User: My target is methylmalonyl-CoA epimerase from Eubacteriales: MSGHGKVTMEEGENMPIKKVNHIAIAVKDIDKGISFYRDILRLPYYGTQIVEAAGCKAAFFGCGDLEIELVQGIEDFAAVNRFIEERGEGLYHIAYEVDDLEQDMRYFRSIGVGLRNPVPRPGANHTLVNYIDAEAGHGVISELVQKTEQ
The starting minibinder has 73 residues: SKERIEQHIRQTETYLRYLRKALKRLQKELKELEEAGDPADKQYIEILKEAIKAFKRAIASNEAILAALKAMQ

Backbone model:
């Protein structure tokens, strides 16, 4: 159905990333974080939920087409706890929305980019996630997030 | 509204199907690796165990959400 005979995929047409889904901030005290984003920045506050798979609680705020997420560990196994021990509070990750996480994982592996998990993990809000750790991302963890239903 | 609750139920059921399939695949792979007993797989086996725990937690959480949504109908 191409109007001009492009039967093979061009490089721009195979982009795995759709948009920034959210920006996550690691915090020691989620209530103090909520006060800043809700009351000072006046971002819409969507509530706080427990993310049992990750052992954390997360507070969400609207910001245009993306969300701000504050993450506080509540279980010893929460990965955010190790992040804070090593790096302190701050920018935790930028999450990029993808249509097919497993396909994109194969792509990243094929070009030598490592992923934290060998398989997708459950995320918040009916999602599947994986991570490219900060070394490849120039100091920033990159989360890949797939929504399982639209 | 009743329509929103029904939509949320369908979304949660779809997610649970995804999670259960993934859990079964991980459990099968773990069993096969443990039966093979190759010491080179030790670190990967621990990663699979942690993934299995995460899927079990997500399943339990979403089953509770589904039950609550159905009680609202």
């Amino acid at each position: 159905m191409s109007g001009h005979g492009k039967v093979t995929m061009e490089e721009g047409e195979n982009m795995p990333i759709k948009k920034v889904n959210h920006i996550a901030i690691a915090v020691k005290d989620i209530d103090k974080g909520i006060s800043f984003y809700r009351d000072i920045l006046r971002l819409p506050y969507y509530g706080t939920q427990i993310v049992e798979a990750a052992g954390c609680k997360a507070a969400f705020f609207g910001c245009g087409d993306l969300e701000i997420e504050l993450v506080q560990g509540i279980e010893d196994f929460a990965a955010v706890n190790r992040f804070i021990e090593e790096r302190g509070e701050g920018l935790y990750h930028i999450a990029y929305e993808v249509d097919d996480l497993e396909q994109d994982m194969r792509y990243f592996r094929s070009i030598g980019v490592g992923l934290r998990n060998p398989v997708p993990r459950p995320g918040a809000n009916h999602t599947l996630v994986n991570y490219i750790d900060a070394e490849a991302g120039h100091g920033v963890i990159s989360e890949l997030v797939q929504k399982t239903e639209q | 509204s009743k329509e929103r609750i029904e939509q949320h139920i369908r979304q949660t059921e779809t997610y649970l199907r995804y999670l259960r399939k993934a859990l079964k695949r991980l459990q099968k792979e773990l069993k096969e690796l443990e039966e093979a007993g190759d010491p080179a797989d030790k670190q990967y086996i621990e990663i699979l165990k942690e993934a299995i725990k995460a899927f079990k937690r997500a399943i339990a959480s979403n089953e509770a959400i589904l039950a609550a949504l159905k009680a609202m109908q």
How does it sit?

Reply: The structures here are modeled, so every effect on binding is a prediction rather than a measurement. Two binder helices meet the target's Pro118–Leu128 stretch. On the first, Tyr15 hydrogen-bonds to the target backbone, Leu19 rests on target Pro122, and Arg25 pairs with target Glu102. On the second, Phe55 covers target Pro120, Arg121 and Pro122, while Arg57 reaches another patch, around target Glu52.

User: What does L19R+R57L do?

Reply: Leu19 touches target Pro122; Arg57 contacts target Phe77 and hydrogen-bonds to the backbone of target Glu52 and Ala53. This candidate ranks far lower. The pose changes, Arg19 only grazes target Glu67, and Leu57 finds no stable partner. Either replacement could be responsible.

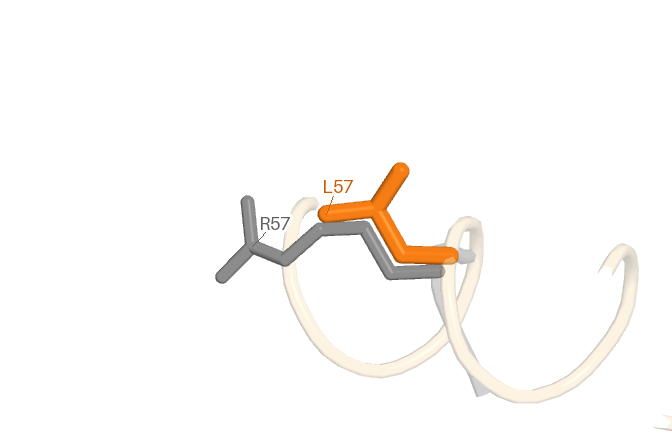
R57L, with the old binder overlaid on the new pose, old side chain gray and new orange; target residues, elsewhere blue, are too distant to draw. Here and below, any dashes link polar atoms that lie close in one sampled model; the text follows the consensus of the predictions, so the two can differ.

User: And Q11K+S61Q?

Reply: Gln11 lies against target Glu149, and Ser61 against target Glu52. The pair is predicted to strengthen binding greatly and becomes the reference, the design that subsequent candidates build on. Lys11 adds a salt bridge to Glu149, and the longer Gln61 hydrogen-bonds to the backbone of target Ile50 and Glu52. Both plausibly help, though binder Thr14 and Tyr18 lose contacts.

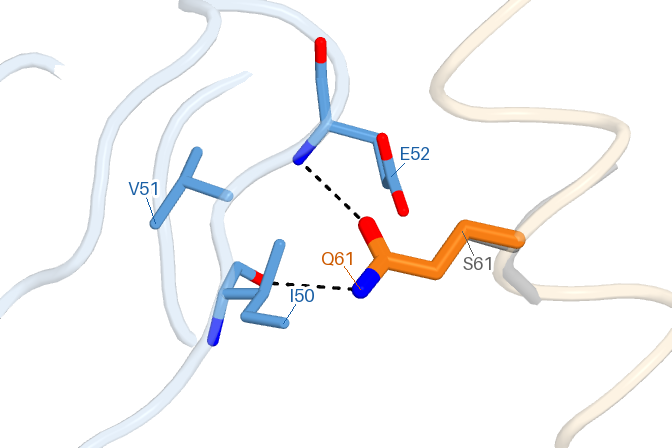
S61Q beside target Ile50, Val51 and Glu52.

User: What about Y44E+E50D?

Reply: On the second helix, Tyr44 leans on target Pro118 and Glu50 brushes target Arg121. The ranking hardly moves, so the reference stays. Asp50 forms a salt bridge with Arg121 while Glu44 leaves Pro118, perhaps an even trade.

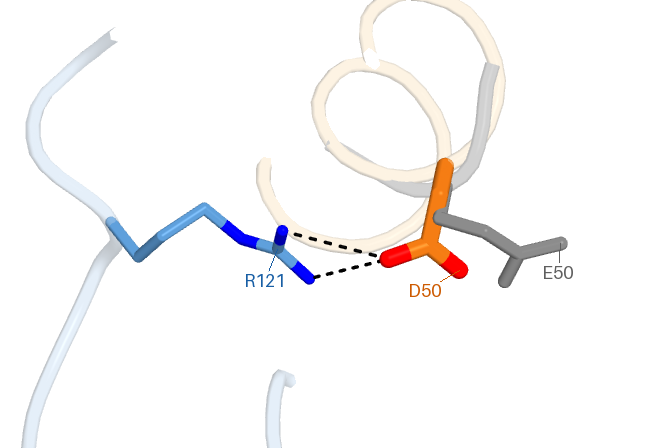
E50D beside target Arg121.

User: How does A54I fare?

Reply: Binder Ala54 sits against target Ala53. The replacement is predicted to impair binding. Ile54 also reaches target Arg121 and Pro122, but binder Arg57 loses its hydrogen bond to Ala53, suggesting that the bulk disturbs a neighbor.

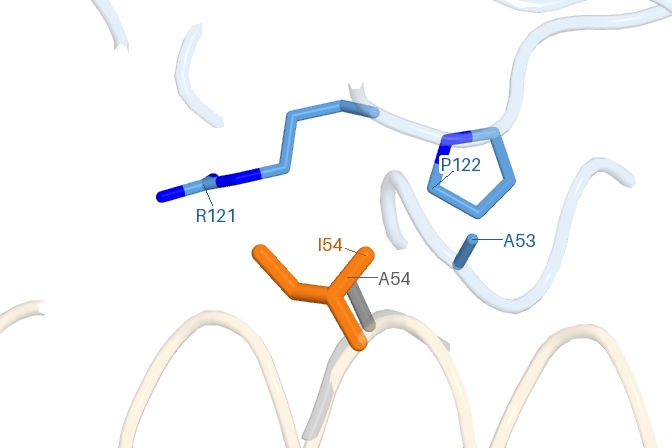
A54I with target Ala53, Arg121 and Pro122.

User: And T12W+Y15T?

Reply: Thr12 skims target His126. Tyr15 nestles against target His126, Thr127 and Thr148, hydrogen-bonding to the Gly123 and Thr127 backbone. The candidate ranks lower. Trp12 contacts His126, and Thr15 bonds to His126 and Thr148, but threonine seems too short to reach the backbone sites.

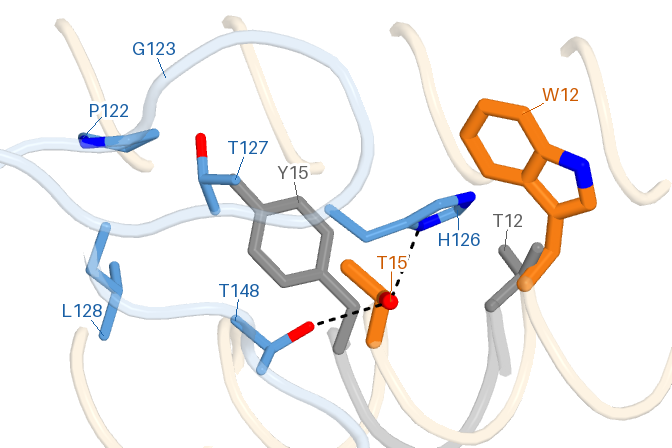
T12W+Y15T near target Gly123, His126, Thr127 and Thr148.

User: What about Y15T+Y44W?

Reply: Tyr15 holds that same target backbone, and Tyr44 touches target Pro118. Binding is predicted to weaken greatly. Trp44 keeps the Pro118 contact, while Thr15 again trades backbone bonds for bonds to target His126 and Thr148. Losing Tyr15 is the likely shared cause, though neither candidate isolates it.

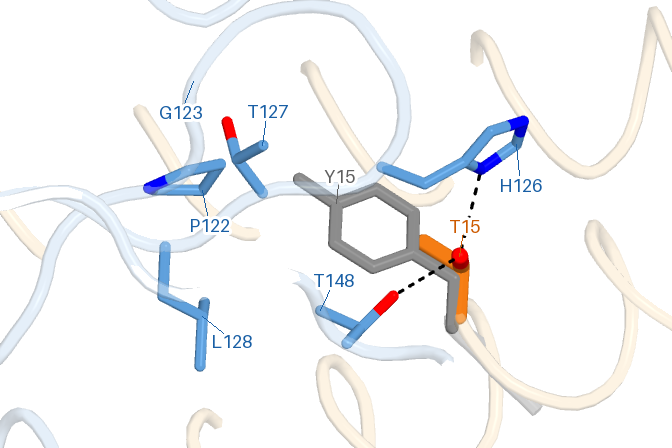
Y15T near target Gly123, His126, Thr127 and Thr148.

User: What happens with I47G?

Reply: Ile47, on the second helix, presses on target Pro118. The candidate ranks higher and becomes the reference. Gly47 hardly meets the target, but binder Leu48 gains contact with target Val119, and Phe55 with target Leu128. Removing the side chain may let the helix settle more snugly.

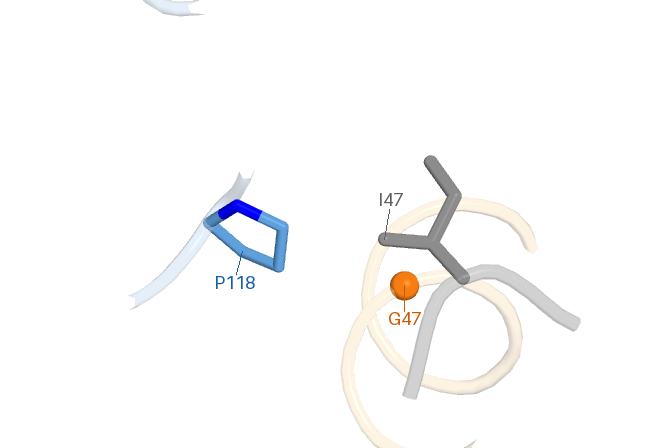
I47G beside target Pro118.

User: And Y18V+A22M?

Reply: In this reference Tyr18 touches target Leu128, while Ala22, a turn along the first helix, has no lasting contact. The pair is predicted to improve binding and is carried forward. Val18 meets target Thr148 and Met22 reaches target Pro120. Methionine may cover unused nonpolar surface, but the credit cannot be divided.

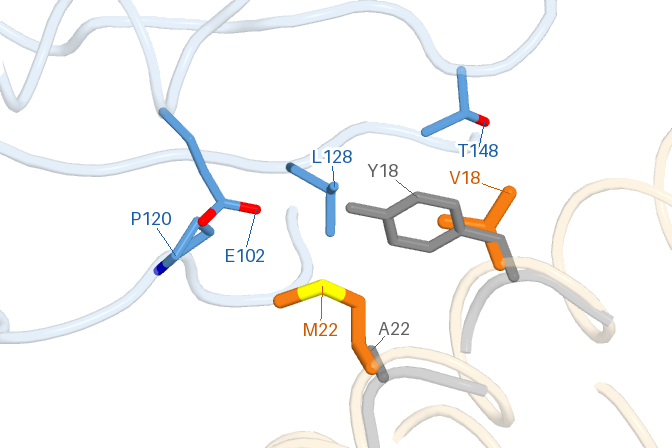
Y18V+A22M with target Glu102, Pro120, Leu128 and Thr148.

User: How about V18T+L26T?

Reply: Val18 contacts target Thr148, and Leu26 target Val119. Predicted binding is about the same, and the reference stands. Both threonines make only glancing contact, and binder Phe55 loses much of its packing. The contacts don't explain why this costs so little.

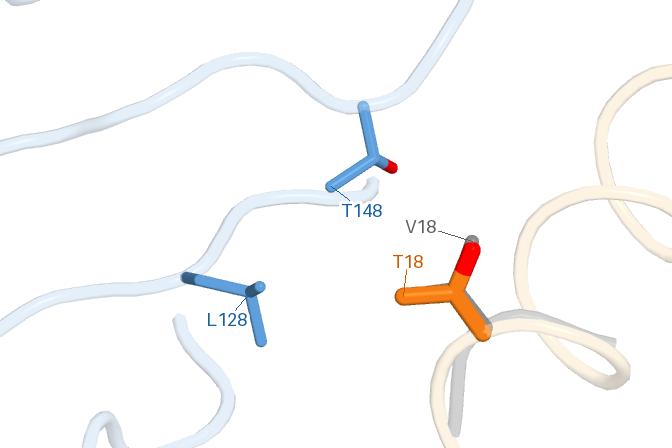
V18T near target Leu128 and Thr148.

User: What does A54Q+Q61K do?

Reply: Ala54 now only grazes target Ala53, Arg121 and Pro122; Gln61 bonds to the backbone of target Ile50 and Glu52. This candidate ranks lower. Gln54 hydrogen-bonds to Arg121, and Lys61 exchanges the Glu52 backbone bond for a salt bridge. Binder Arg57 loses packing and its Ala53 bond, so a larger residue at 54 may again be crowding it.

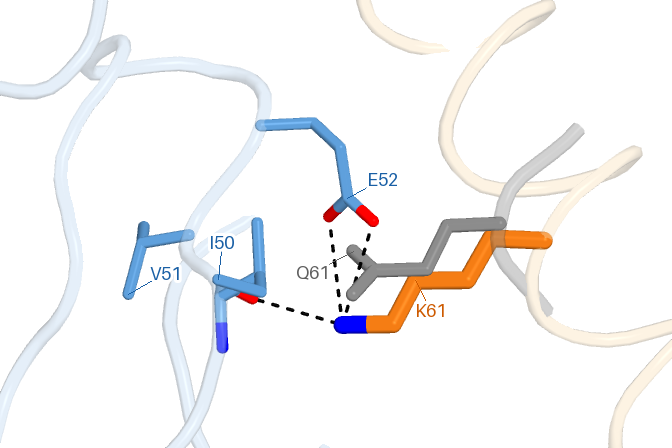
Q61K beside target Ile50, Val51 and Glu52.

User: And L26V+R57F?

Reply: Leu26 rests on target Val119, and Arg57 engages target Glu52, Ala53 and Phe77. Together the replacements are predicted to weaken binding. Val26 keeps its contact. Phe57 touches Glu52 but cannot donate arginine's hydrogen bonds, and binder Gln61 also lets go, which probably explains the decline.

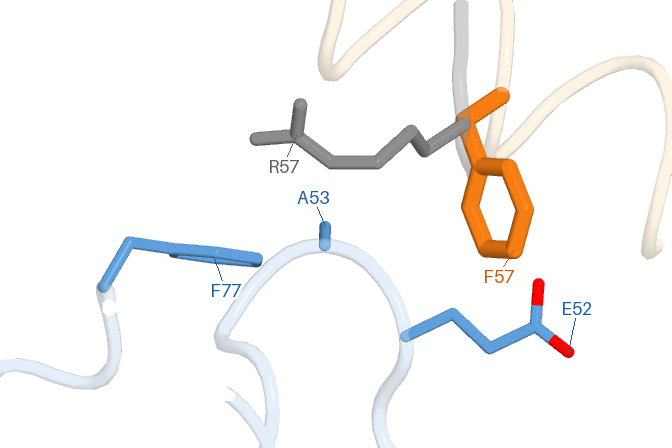
R57F with target Glu52, Ala53 and Phe77.

User: What about V18I+R57E?

Reply: Val18 meets target Thr148, and Arg57 bonds to the backbone of target Glu52 and Ala53. The result ranks lower. Ile18 retains the Thr148 contact, but Glu57 scarcely reaches its patch. Glutamate cannot donate to backbone carbonyls and may be repelled by Glu52.

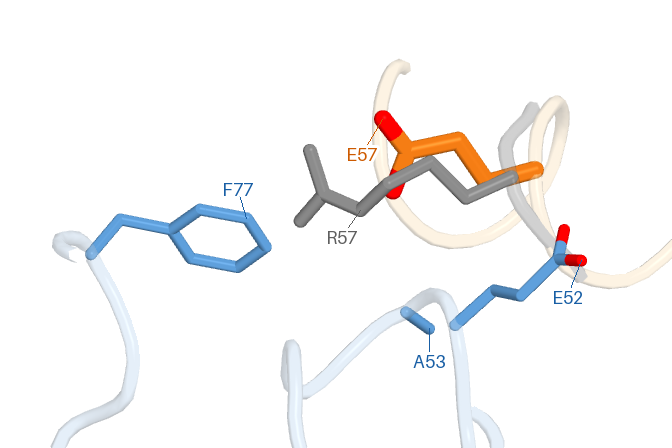
R57E with target Glu52, Ala53 and Phe77.

User: How does K11H+E50S fare?

Reply: Lys11 forms a salt bridge with target Glu149, and binder Glu50 brushes target Arg121. The candidate ranks about level and is not adopted. His11 touches Glu149 without the bridge, while Ser50 hydrogen-bonds to Arg121. Either these offset each other or neither matters much.

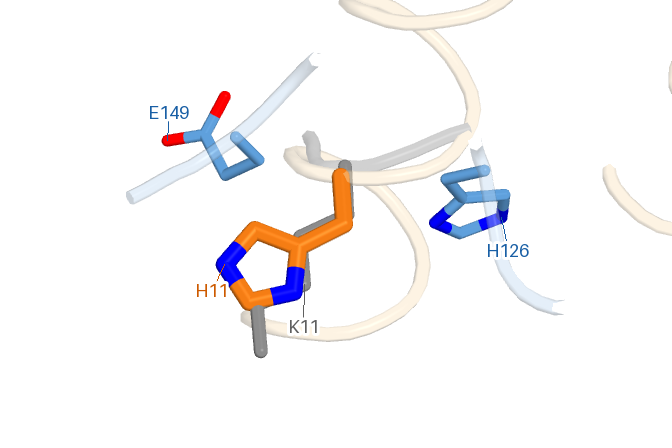
K11H near target His126 and Glu149.

User: And R57E+Q61E?

Reply: Between them, Arg57 and Gln61 bond to the backbone of target Ile50, Glu52 and Ala53. Replacing both is predicted to impair binding. Neither glutamate holds a stable contact, consistent with lost donors and negative charge facing Glu52.

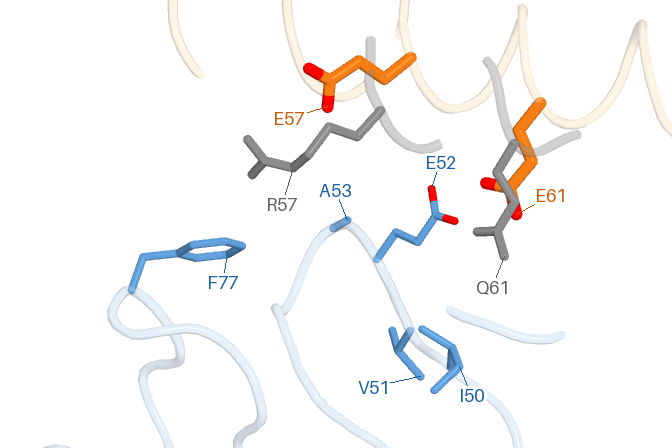
R57E+Q61E near target Ile50, Glu52, Ala53 and Phe77.

User: What happens with E50W+N62S?

Reply: Binder Glu50 and Asn62 lightly touch target Arg121 and His126, respectively. Predicted binding is essentially unchanged, so the reference stays. Trp50 lies against target Phe77, and Ser62 has no consistent partner. Both positions appear peripheral.

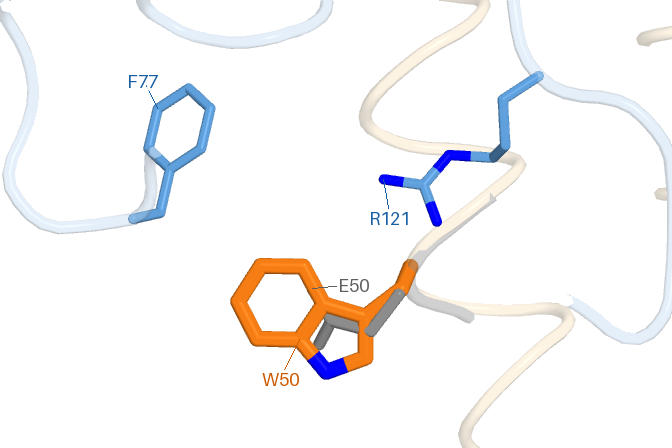
E50W with target Phe77 and Arg121.

User: And L26I?

Reply: Leu26 sits against target Val119. The candidate ranks alongside the reference without displacing it. Ile26 keeps that contact, as might be expected of a similarly sized hydrophobic residue, and extra packing by binder Leu48 and Ala54 brings no clear benefit.

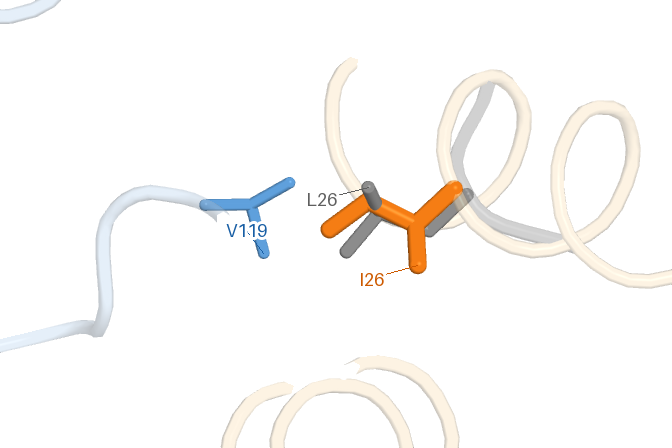
L26I beside target Val119.

User: What about G47V+A58L?

Reply: Gly47 skims target Pro118 and Arg121, while Ala58 lies on target Pro122. This candidate ranks far lower. Val47 contacts Pro118 and Leu58 contacts Pro122, but binder Tyr15 loses its backbone bonds to target Gly123 and Thr127. Bulk at either position may lever the binder out of place.

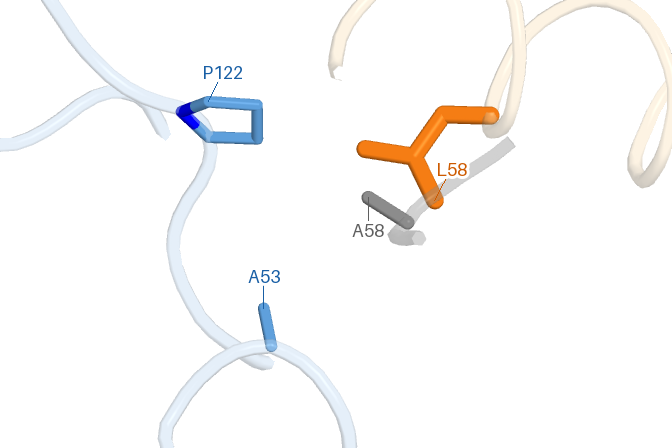
A58L with target Ala53 and Pro122.

User: How about Y44M+F55Y?

Reply: Tyr44 touches target Pro118, and Phe55 spans target Pro120, Arg121, Pro122 and Leu128. Little change in binding is predicted, and the reference holds. The new side chains keep those contacts, and Tyr55 adds a bond to the Pro120 backbone, possibly offset by binder Leu48 leaving target Val119.

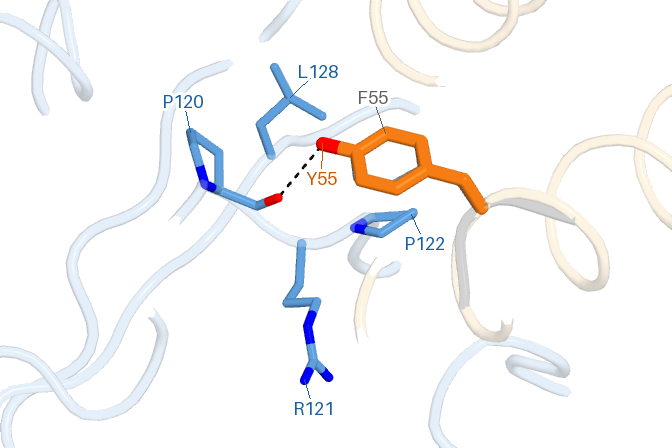
F55Y with target Pro120, Arg121, Pro122 and Leu128.

User: Which design is best overall?

Reply: The one carrying Q11K+Y18V+A22M+I47G+S61Q ranks far higher than the start, with a confidently predicted interface: SKERIEQHIRKTETYLRVLRKMLKRLQKELKELEEAGDPADKQYIEGLKEAIKAFKRAIAQNEAILAALKAMQ

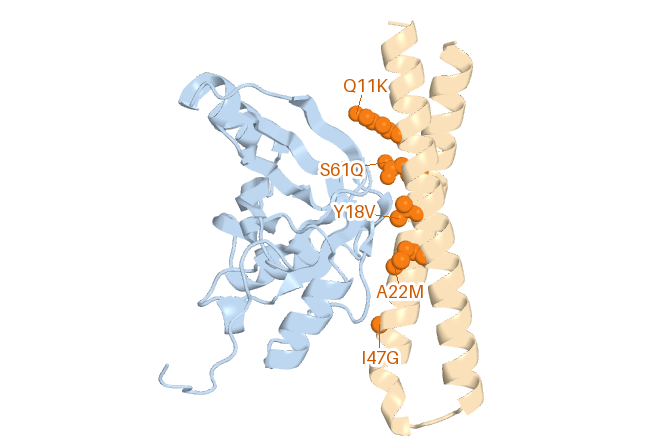
The whole final complex, target pale blue and binder pale orange, with side chains that differ from the start as orange spheres.

User: What does this target want from a binder?

Reply: The predictions favor side chains long enough to hydrogen-bond to the target's backbone: Tyr15 to target Gly123 and Thr127, and Arg57 and Gln61 to the patch around target Glu52. They also favor hydrophobic cover over target Pro118–Pro122, supplied by binder Leu19, Met22, Leu26, Leu48 and an aromatic at 55. Lys11 and Arg25 match target glutamates, although the Lys11 bridge may be dispensable, and binder positions 26, 44 and 50 seem tolerant.

Small residues look preferable at binder positions 47, 54 and 58, where bulk can add packing yet cost contacts elsewhere. The predictions also argue against shortening Tyr15, replacing Arg57 with a nonpolar residue, or placing acidic side chains opposite target Glu52.